# Side-chain replacements in a nanobody against a grass disease resistance protein

The target was a disease resistance N-terminal domain-containing protein from the grasses (Poaceae), possibly a single domain of it. Its binding site was a largely helical surface.

Target sequence: MAPVVSASLGTLGPLLVKLTAFLAGECGCLKGVRREIRSLKSELTSMHAAVQKYTMLVDPDVEVKACISLVRELAYDIEDCVDKFIHQLGSGGRHGSFMDFFRKTAHRLKTLGSRRGITTKLMI

Starting nanobody (VHH): QVQLVESGGGLVQAGGSLRLSCAASGSIFSIIISGWYRQAPGKQRELVAAITSDGSTEYADSVKGRFTISRGNAKNTVYLQMNSLSVEDTAVYYCAADILLDGGYEYDYDDDAYWGQGTQVTVSS

This is the structural model for those sequences.
Amino acid sequence: MAPVVSASLGTLGPLLVKLTAFLAGECGCLKGVRREIRSLKSELTSMHAAVQKYTMLVDPDVEVKACISLVRELAYDIEDCVDKFIHQLGSGGRHGSFMDFFRKTAHRLKTLGSRRGITTKLMI
Amino acid sequence: QVQLVESGGGLVQAGGSLRLSCAASGSIFSIIISGWYRQAPGKQRELVAAITSDGSTEYADSVKGRFTISRGNAKNTVYLQMNSLSVEDTAVYYCAADILLDGGYEYDYDDDAYWGQGTQVTVSS
């Protein structure tokens, strides 16, 4: 098993349970971004499933390893942004830049999976 | 068509233990995230514990150290071991899961979770 696979799962799993817990709360402060965070969680869940498939298959090729590494790096950026968003909830103000980040990131994950064939290969 | 069935609820004295089970059936390719939620009368439903297929867990603060979520060997079963129960743990407990269906032409994850019907847990003083 490639080290990048285990490292990416080790990053994605904790982020997914964090987002699951975050979305389970009914705090009104989330109403502005709840849909975007749910969409982001959905794309990350798909990526986790795709990456986890490579724990059971032969070593991925170089292009697939690079894609898995990019997913891991993006997961770090997402966690950092979520942490900043949570910190800012107590100060009030606008959430527009957080909403844009969450929306753009969900789109990038979807595009990455489709273009690199990670999610499609797992289905076929 | 996936069905989640909870079991293991019941009446227990404060300080006691219960183990809840959730069995998933149907055309399931993978269960990515599963968890337990609870809803007490007059309160909103809250997450109790969640677990991913890779084993990452999260717990509500109110249950940390007392409850343990785990997956069964077949991976289509999730358990909640509840120890040191108190009256405040009285609720209907629901199993929920994010599931990738078997049928596999195109990977398109539906962000709607599947839910069980719930099992009552009642803790008497």

The site drew on target residues from L9 to E26 and from K41 to K53. Numbering is sequential along each chain and follows no antibody scheme, and every replacement was in the binder. None of these binders was made or assayed, so structures and outcomes alike are computed.

## I33D/D54S

In the starting design, I33 of CDR1 rested against target L16, and D54 of CDR2 hydrogen-bonded to target H48. The modeled complex suggested that I33D/D54S greatly loosened binding. No reliable pose emerged. A carboxylate beside a leucine may have been costly, although the two replacements were not separated.

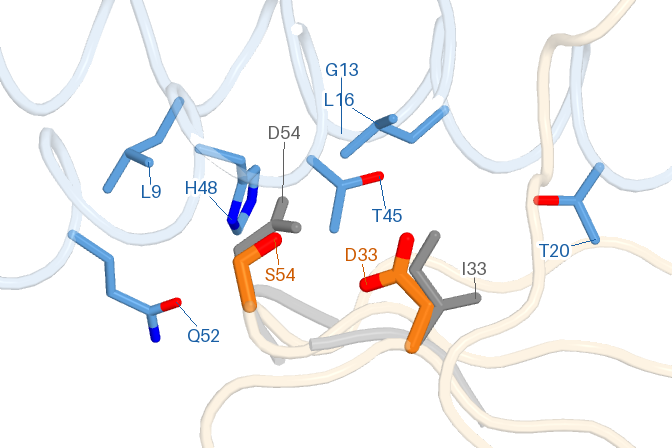
I33D/D54S laid onto the earlier pose near target L16 and H48, with old side chains gray, new ones orange and target residues blue. Dashes in these pictures mark polar contacts in a single prediction; only those that persist from model to model count as bonds in the text.

## D54T/Y105S

This candidate replaced D54, the partner of target H48, and CDR3 residue Y105, which had no steady contact. The pair enhanced predicted affinity and was carried forward. T54 grazed target L9, G13 and H48, and S105 grazed target M123. Contacts gained elsewhere may explain more: binder I32 reached target H48, binder E58 reached target A21, and the backbone of binder E106 hydrogen-bonded to target S46.

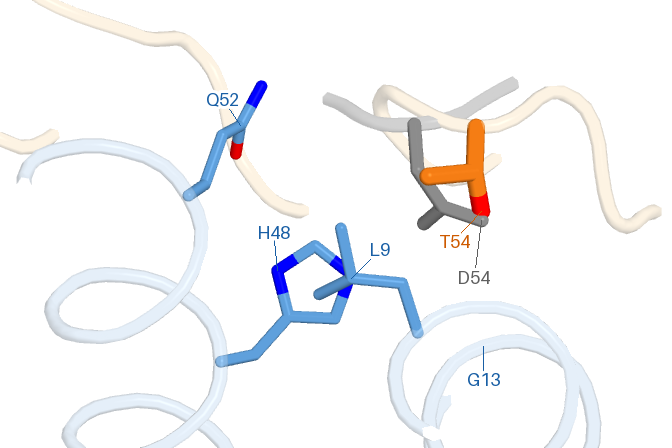
D54T beside target L9, G13, H48 and Q52.

## I33W

Tryptophan replaced the isoleucine lying against target L16. Binding would probably be severely compromised relative to the best design so far. The nanobody could not be placed with confidence, perhaps because an indole was too bulky for this space.

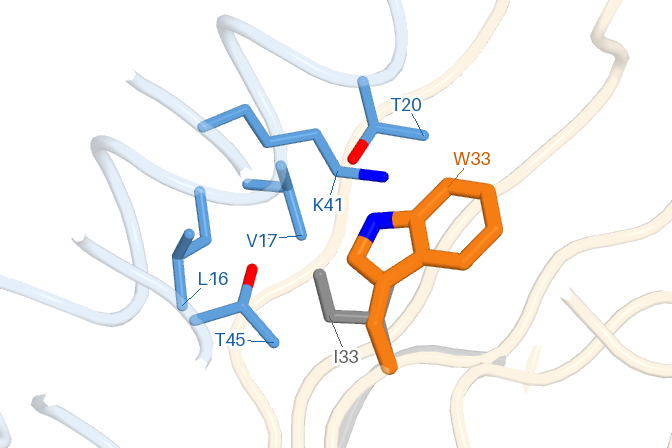
I33W laid onto the earlier pose near target L16, V17 and T20.

## T52L/Y107L

Binder T52 lay against target G13, while Y107 in CDR3 touched and hydrogen-bonded to target T119 and the backbone of target G113. Modeling suggested that leucine at both positions loosened binding greatly. The pose was unresolved. Leucine cannot form tyrosine's side-chain hydrogen bonds, which may account for part of the loss.

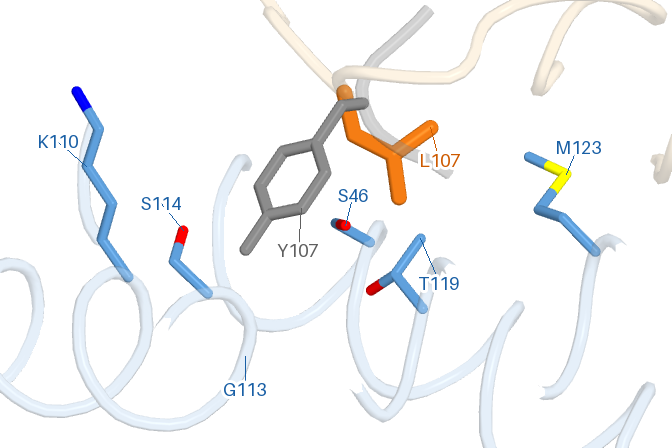
Y107L near target G113, S114 and T119.

## I33Y/D111R

Binder I33 contacted target L16, and D111 in CDR3 only brushed target S42. Replacing both sharply reduced predicted affinity. Y33 met target L16, V17 and T20, hydrogen-bonding to the last, while R111 found no lasting partner. The nanobody shifted, losing contacts that included the hydrogen bond from its S53 to target Q52. The larger ring may have gained its contacts by displacing CDR2.

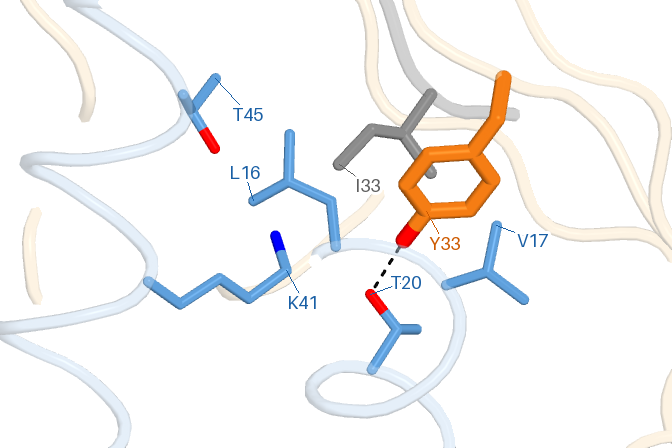
I33Y beside target L16, V17 and T20.

## S53L/Y109L

Binder S53 hydrogen-bonded to target Q52, and Y109 in CDR3 leaned on target T45. With both changed to leucine, binding would probably be much weaker. No dependable pose was found. Loss of the serine hydroxyl was a plausible cause, but so was loss of the aromatic ring.

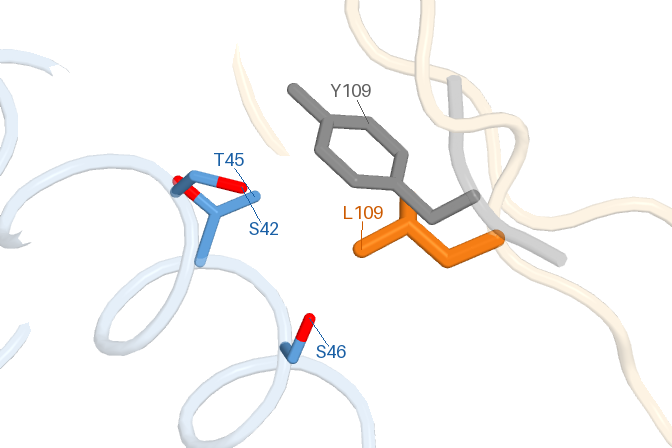
Y109L near target S42, T45 and S46.

## I32L/T54H

In CDR1, I32 nestled against target T45, H48 and A49, while binder T54 lightly touched target L9, G13 and H48. The model suggested that I32L/T54H loosened binding considerably. It gave no trustworthy placement, so a poor fit of the differently branched leucine or the larger histidine remained conjecture.

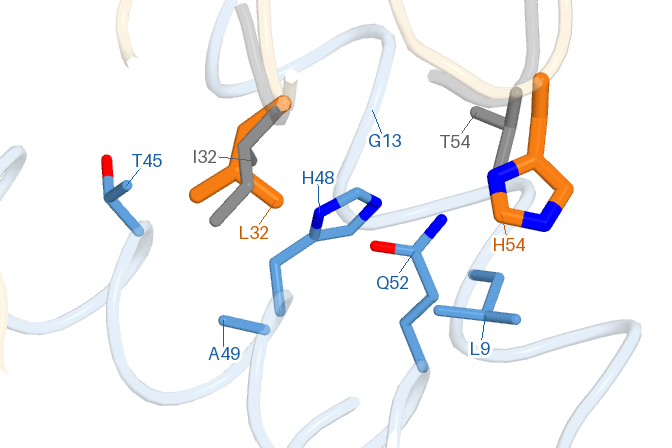
I32L/T54H near target L9, T45, H48 and A49.

## S53T/T54I

This candidate altered CDR2 neighbors: S53, bonded to target Q52, and T54, near target L9, G13 and H48. Predicted affinity fell steeply. The pose was uncertain, possibly because the loop had little room for two enlarged, branched side chains.

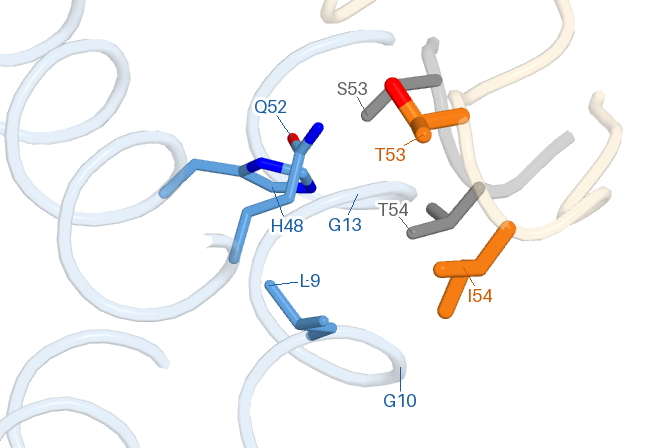
S53T/T54I near target L9, G13, H48 and Q52.

## Y107K/D111S

Binder Y107 engaged target G113 and T119, and binder D111 skimmed target S42. If Y107K/D111S were made, binding would probably be compromised. S111 kept its faint contact, but K107 held none steadily, and binder E106 lost its bond to target S46. A flexible lysine seemed a poor substitute for the ring and hydroxyl.

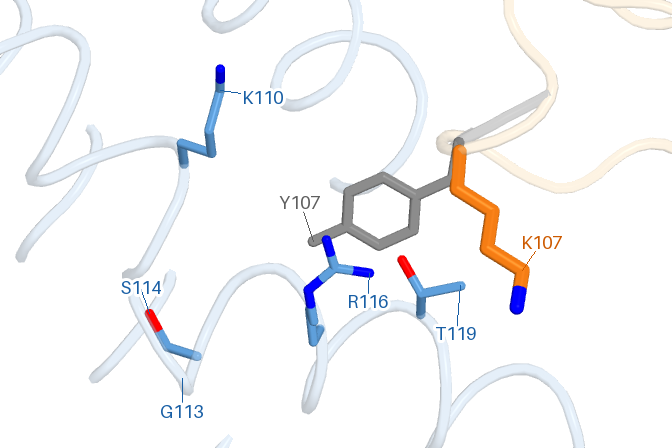
Y107K near target K110, G113, R116 and T119.

## F29Y/T52I

F29 in CDR1 lay against target K53 and M56, and binder T52 against target G13. The modeled complex suggested that F29Y/T52I left binding about the same, and it was not retained. Y29 hydrogen-bonded to target K53, and I52 touched target G13 and V17. However, the pose moved and binder S56 left target G13 and P14, so gains and losses may have canceled.

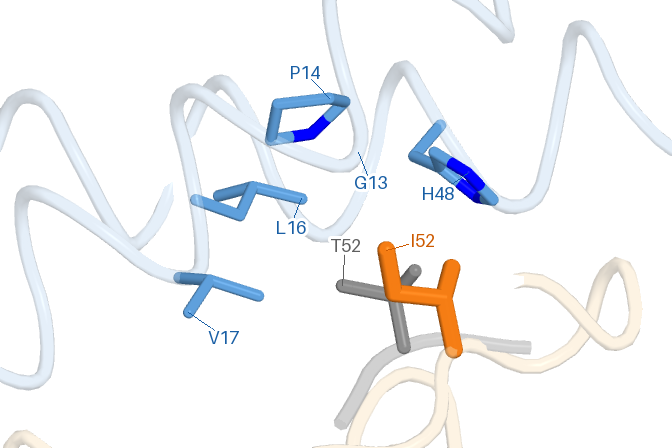
T52I beside target G13, P14 and V17.

## T52L

Here the threonine facing target G13 was replaced alone. The replacement reduced predicted affinity. L52 also reached target V17, but the nanobody shifted, parting its S56 from target G13 and P14 and its F29 from target K53. Glycine allows a close approach to a helix, which a longer side chain may have hindered.

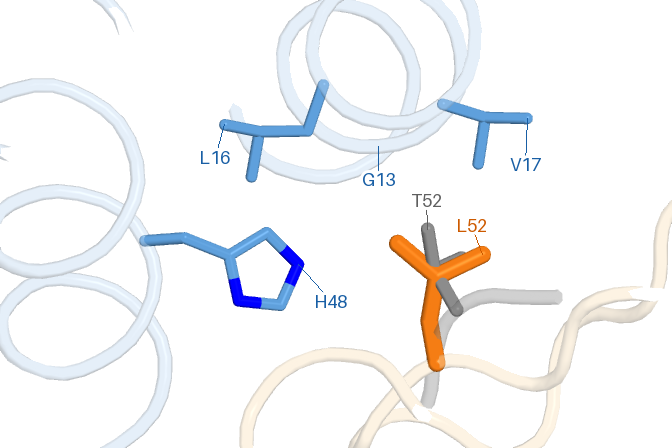
T52L beside target G13, L16 and V17.

## T54V/Y107I

Binder T54 sat loosely by target L9, G13 and H48, and binder Y107 hydrogen-bonded to target G113 and T119. With T54V/Y107I, binding would probably be badly impaired. No convincing pose was obtained. Each replacement removed a hydroxyl and one also removed a ring, any of which could have mattered.

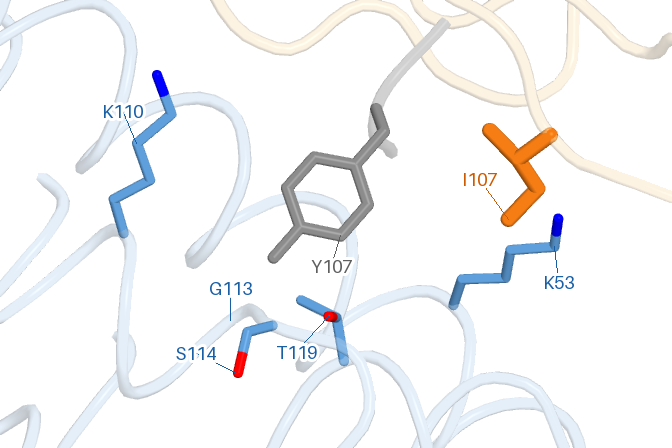
Y107I laid onto the earlier pose near target G113 and T119.

## I51L

I51 in CDR2 made only glancing contact with target V17. Modeling suggested that leucine here greatly loosened binding. The complex could not be modeled reliably. So slight a contact did not explain the result, though isoleucine may have supported the shape of CDR2.

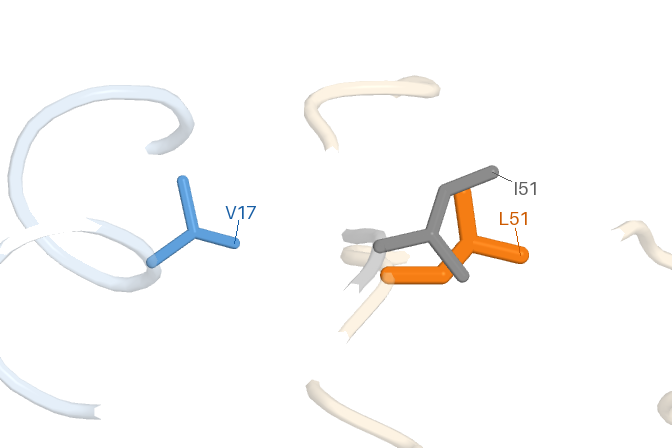
I51L near target V17.

## S30R

S30 in CDR1 hydrogen-bonded to target Q52. Arginine enhanced predicted affinity and joined D54T/Y105S in the best design so far. R30 lay along target A49 and K53 and hydrogen-bonded to the A49 backbone, while binder T54 gained contact with target Q52. Arginine's reach apparently outweighed the cost of a positive charge near target K53.

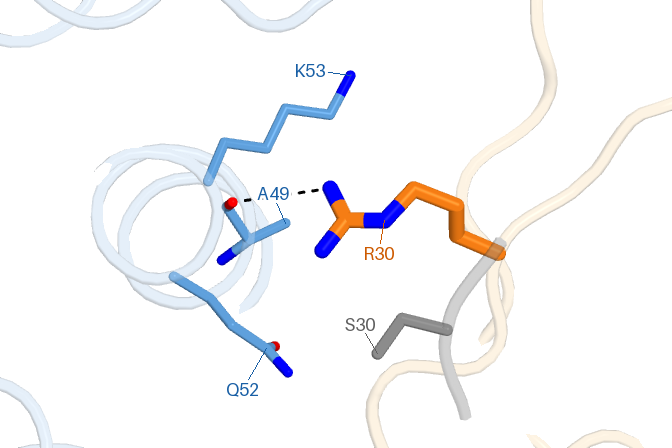
S30R beside target A49, Q52 and K53.

## Y107I

Binder Y107 now rested on target S46 and G113. If it became isoleucine, binding would probably be weakened. I107 kept only the contact with target S46, suggesting that the shorter side chain could not span both.

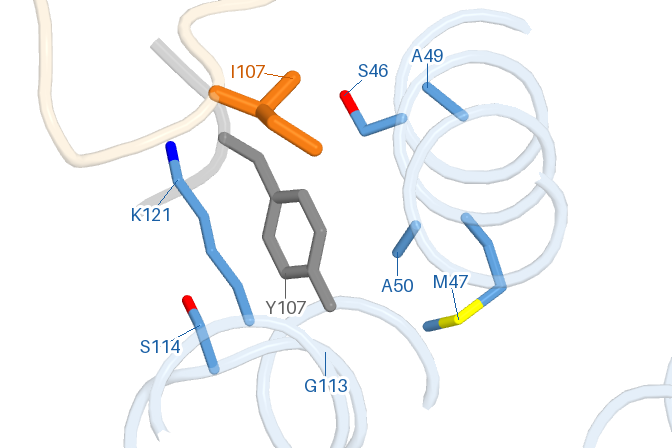
Y107I near target S46 and G113.

## T54S/D98L

By this stage binder T54 touched target L9, H48 and Q52 and hydrogen-bonded to the histidine, while D98 in CDR3 formed a salt bridge with target K41. The model suggested that T54S/D98L made binding far looser. No credible pose remained. Losing the charge pair was a likely contributor, although the missing threonine methyl group could also have mattered.

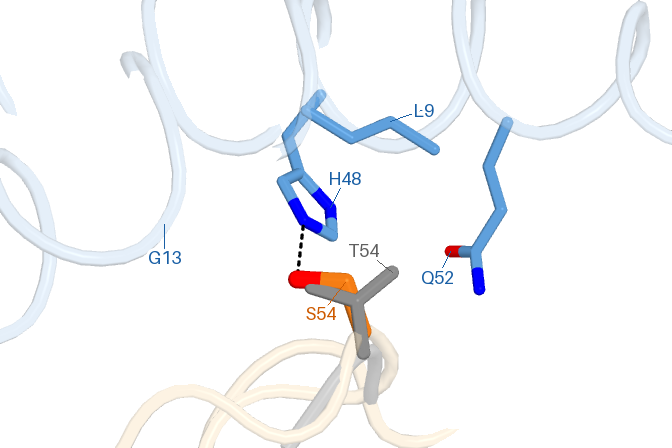
T54S near target L9, H48 and Q52.

## E58W/Y107I

E58 in CDR2 contacted target V17, and binder Y107 contacted target S46 and G113. The pair enhanced predicted affinity, and both replacements were kept. W58 covered target V17 and A21, and the pose shifted to bring framework L47 onto target T20 and A24. I107 had no stable contact, and binder Y109 left target T45. Because Y107I alone had been unfavorable in the same background, the gain pointed to tryptophan, whose broad ring presumably suited this nonpolar patch better than glutamate.

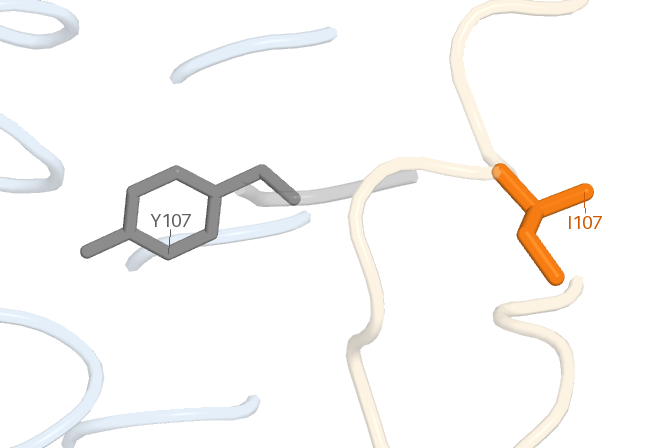
Y107I with the old binder laid onto the new pose and no target residue close enough to draw.

## T54H/L100Q

Binder T54 fitted among target L9, H48 and Q52, and L100 in CDR3 just reached target S46 and A49. With T54H/L100Q, binding would probably be compromised. H54 touched only target L9, and Q100 brushed target A49. The lost packing and hydrogen bond to target H48 offered the likeliest explanation, though neither replacement was tried alone.

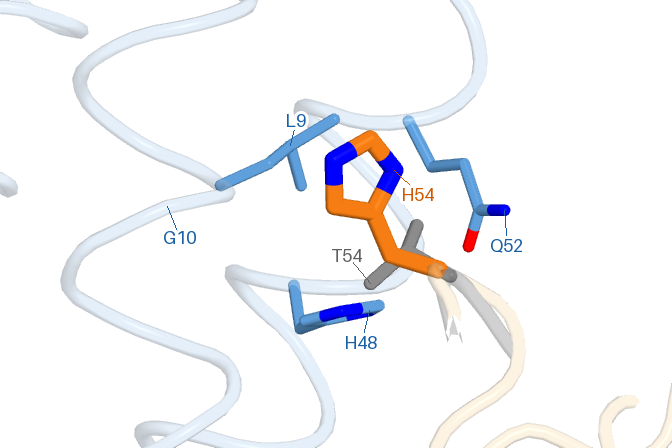
T54H near target L9, H48 and Q52.

## What the target wants from a binder

The best design overall carried S30R/D54T/E58W/Y105S/Y107I. It was predicted to bind far better than the start, through a confidently modeled interface.

Final sequence: QVQLVESGGGLVQAGGSLRLSCAASGSIFRIIISGWYRQAPGKQRELVAAITSTGSTWYADSVKGRFTISRGNAKNTVYLQMNSLSVEDTAVYYCAADILLDGGSEIDYDDDAYWGQGTQVTVSS

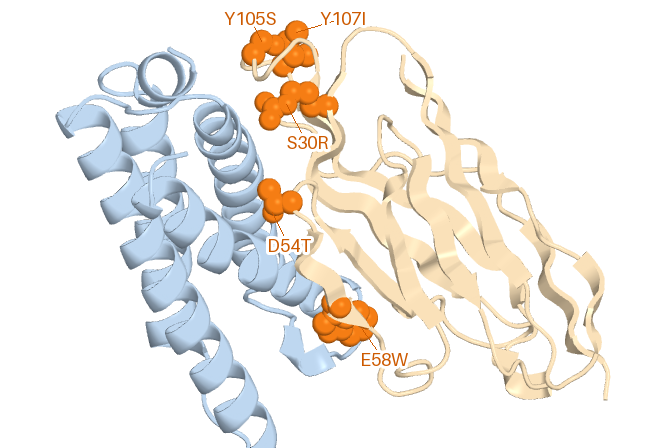
The final complex, with the target pale blue, the binder pale orange and side chains that differ from the start as orange spheres.

Along the target's L9 to A24 stretch, the predictions favored nonpolar cover: binder I33 on target L16, tryptophan at binder position 58 over target V17 and A21, and framework L47 on target T20, A21 and A24. Framework Q44 met target E26 just beyond. Near target G13 they favored compact side chains, supplied by binder T52 and S56.

Along the K41 to K53 stretch, they favored binder I32 against target T45, H48 and A49, surrounded by polar links. These joined binder R30 to the target A49 backbone, the small hydroxyl-bearing S53 and T54 to target Q52 and H48, and the acidic D98 to target K41.

As single replacements, the predictions disfavored tryptophan at binder position 33 and leucine at 51 or 52. They also disfavored Y107I alone, despite its presence in the final design. Paired replacements gave less direct warnings against charge or tyrosine at 33, leucine at 32, histidine or purely nonpolar side chains at 54, and loss of S53 or D98. Added bulk was favored where it reached open target surface, but extra contacts brought no predicted benefit when CDR2 lost part of its hold near target G13.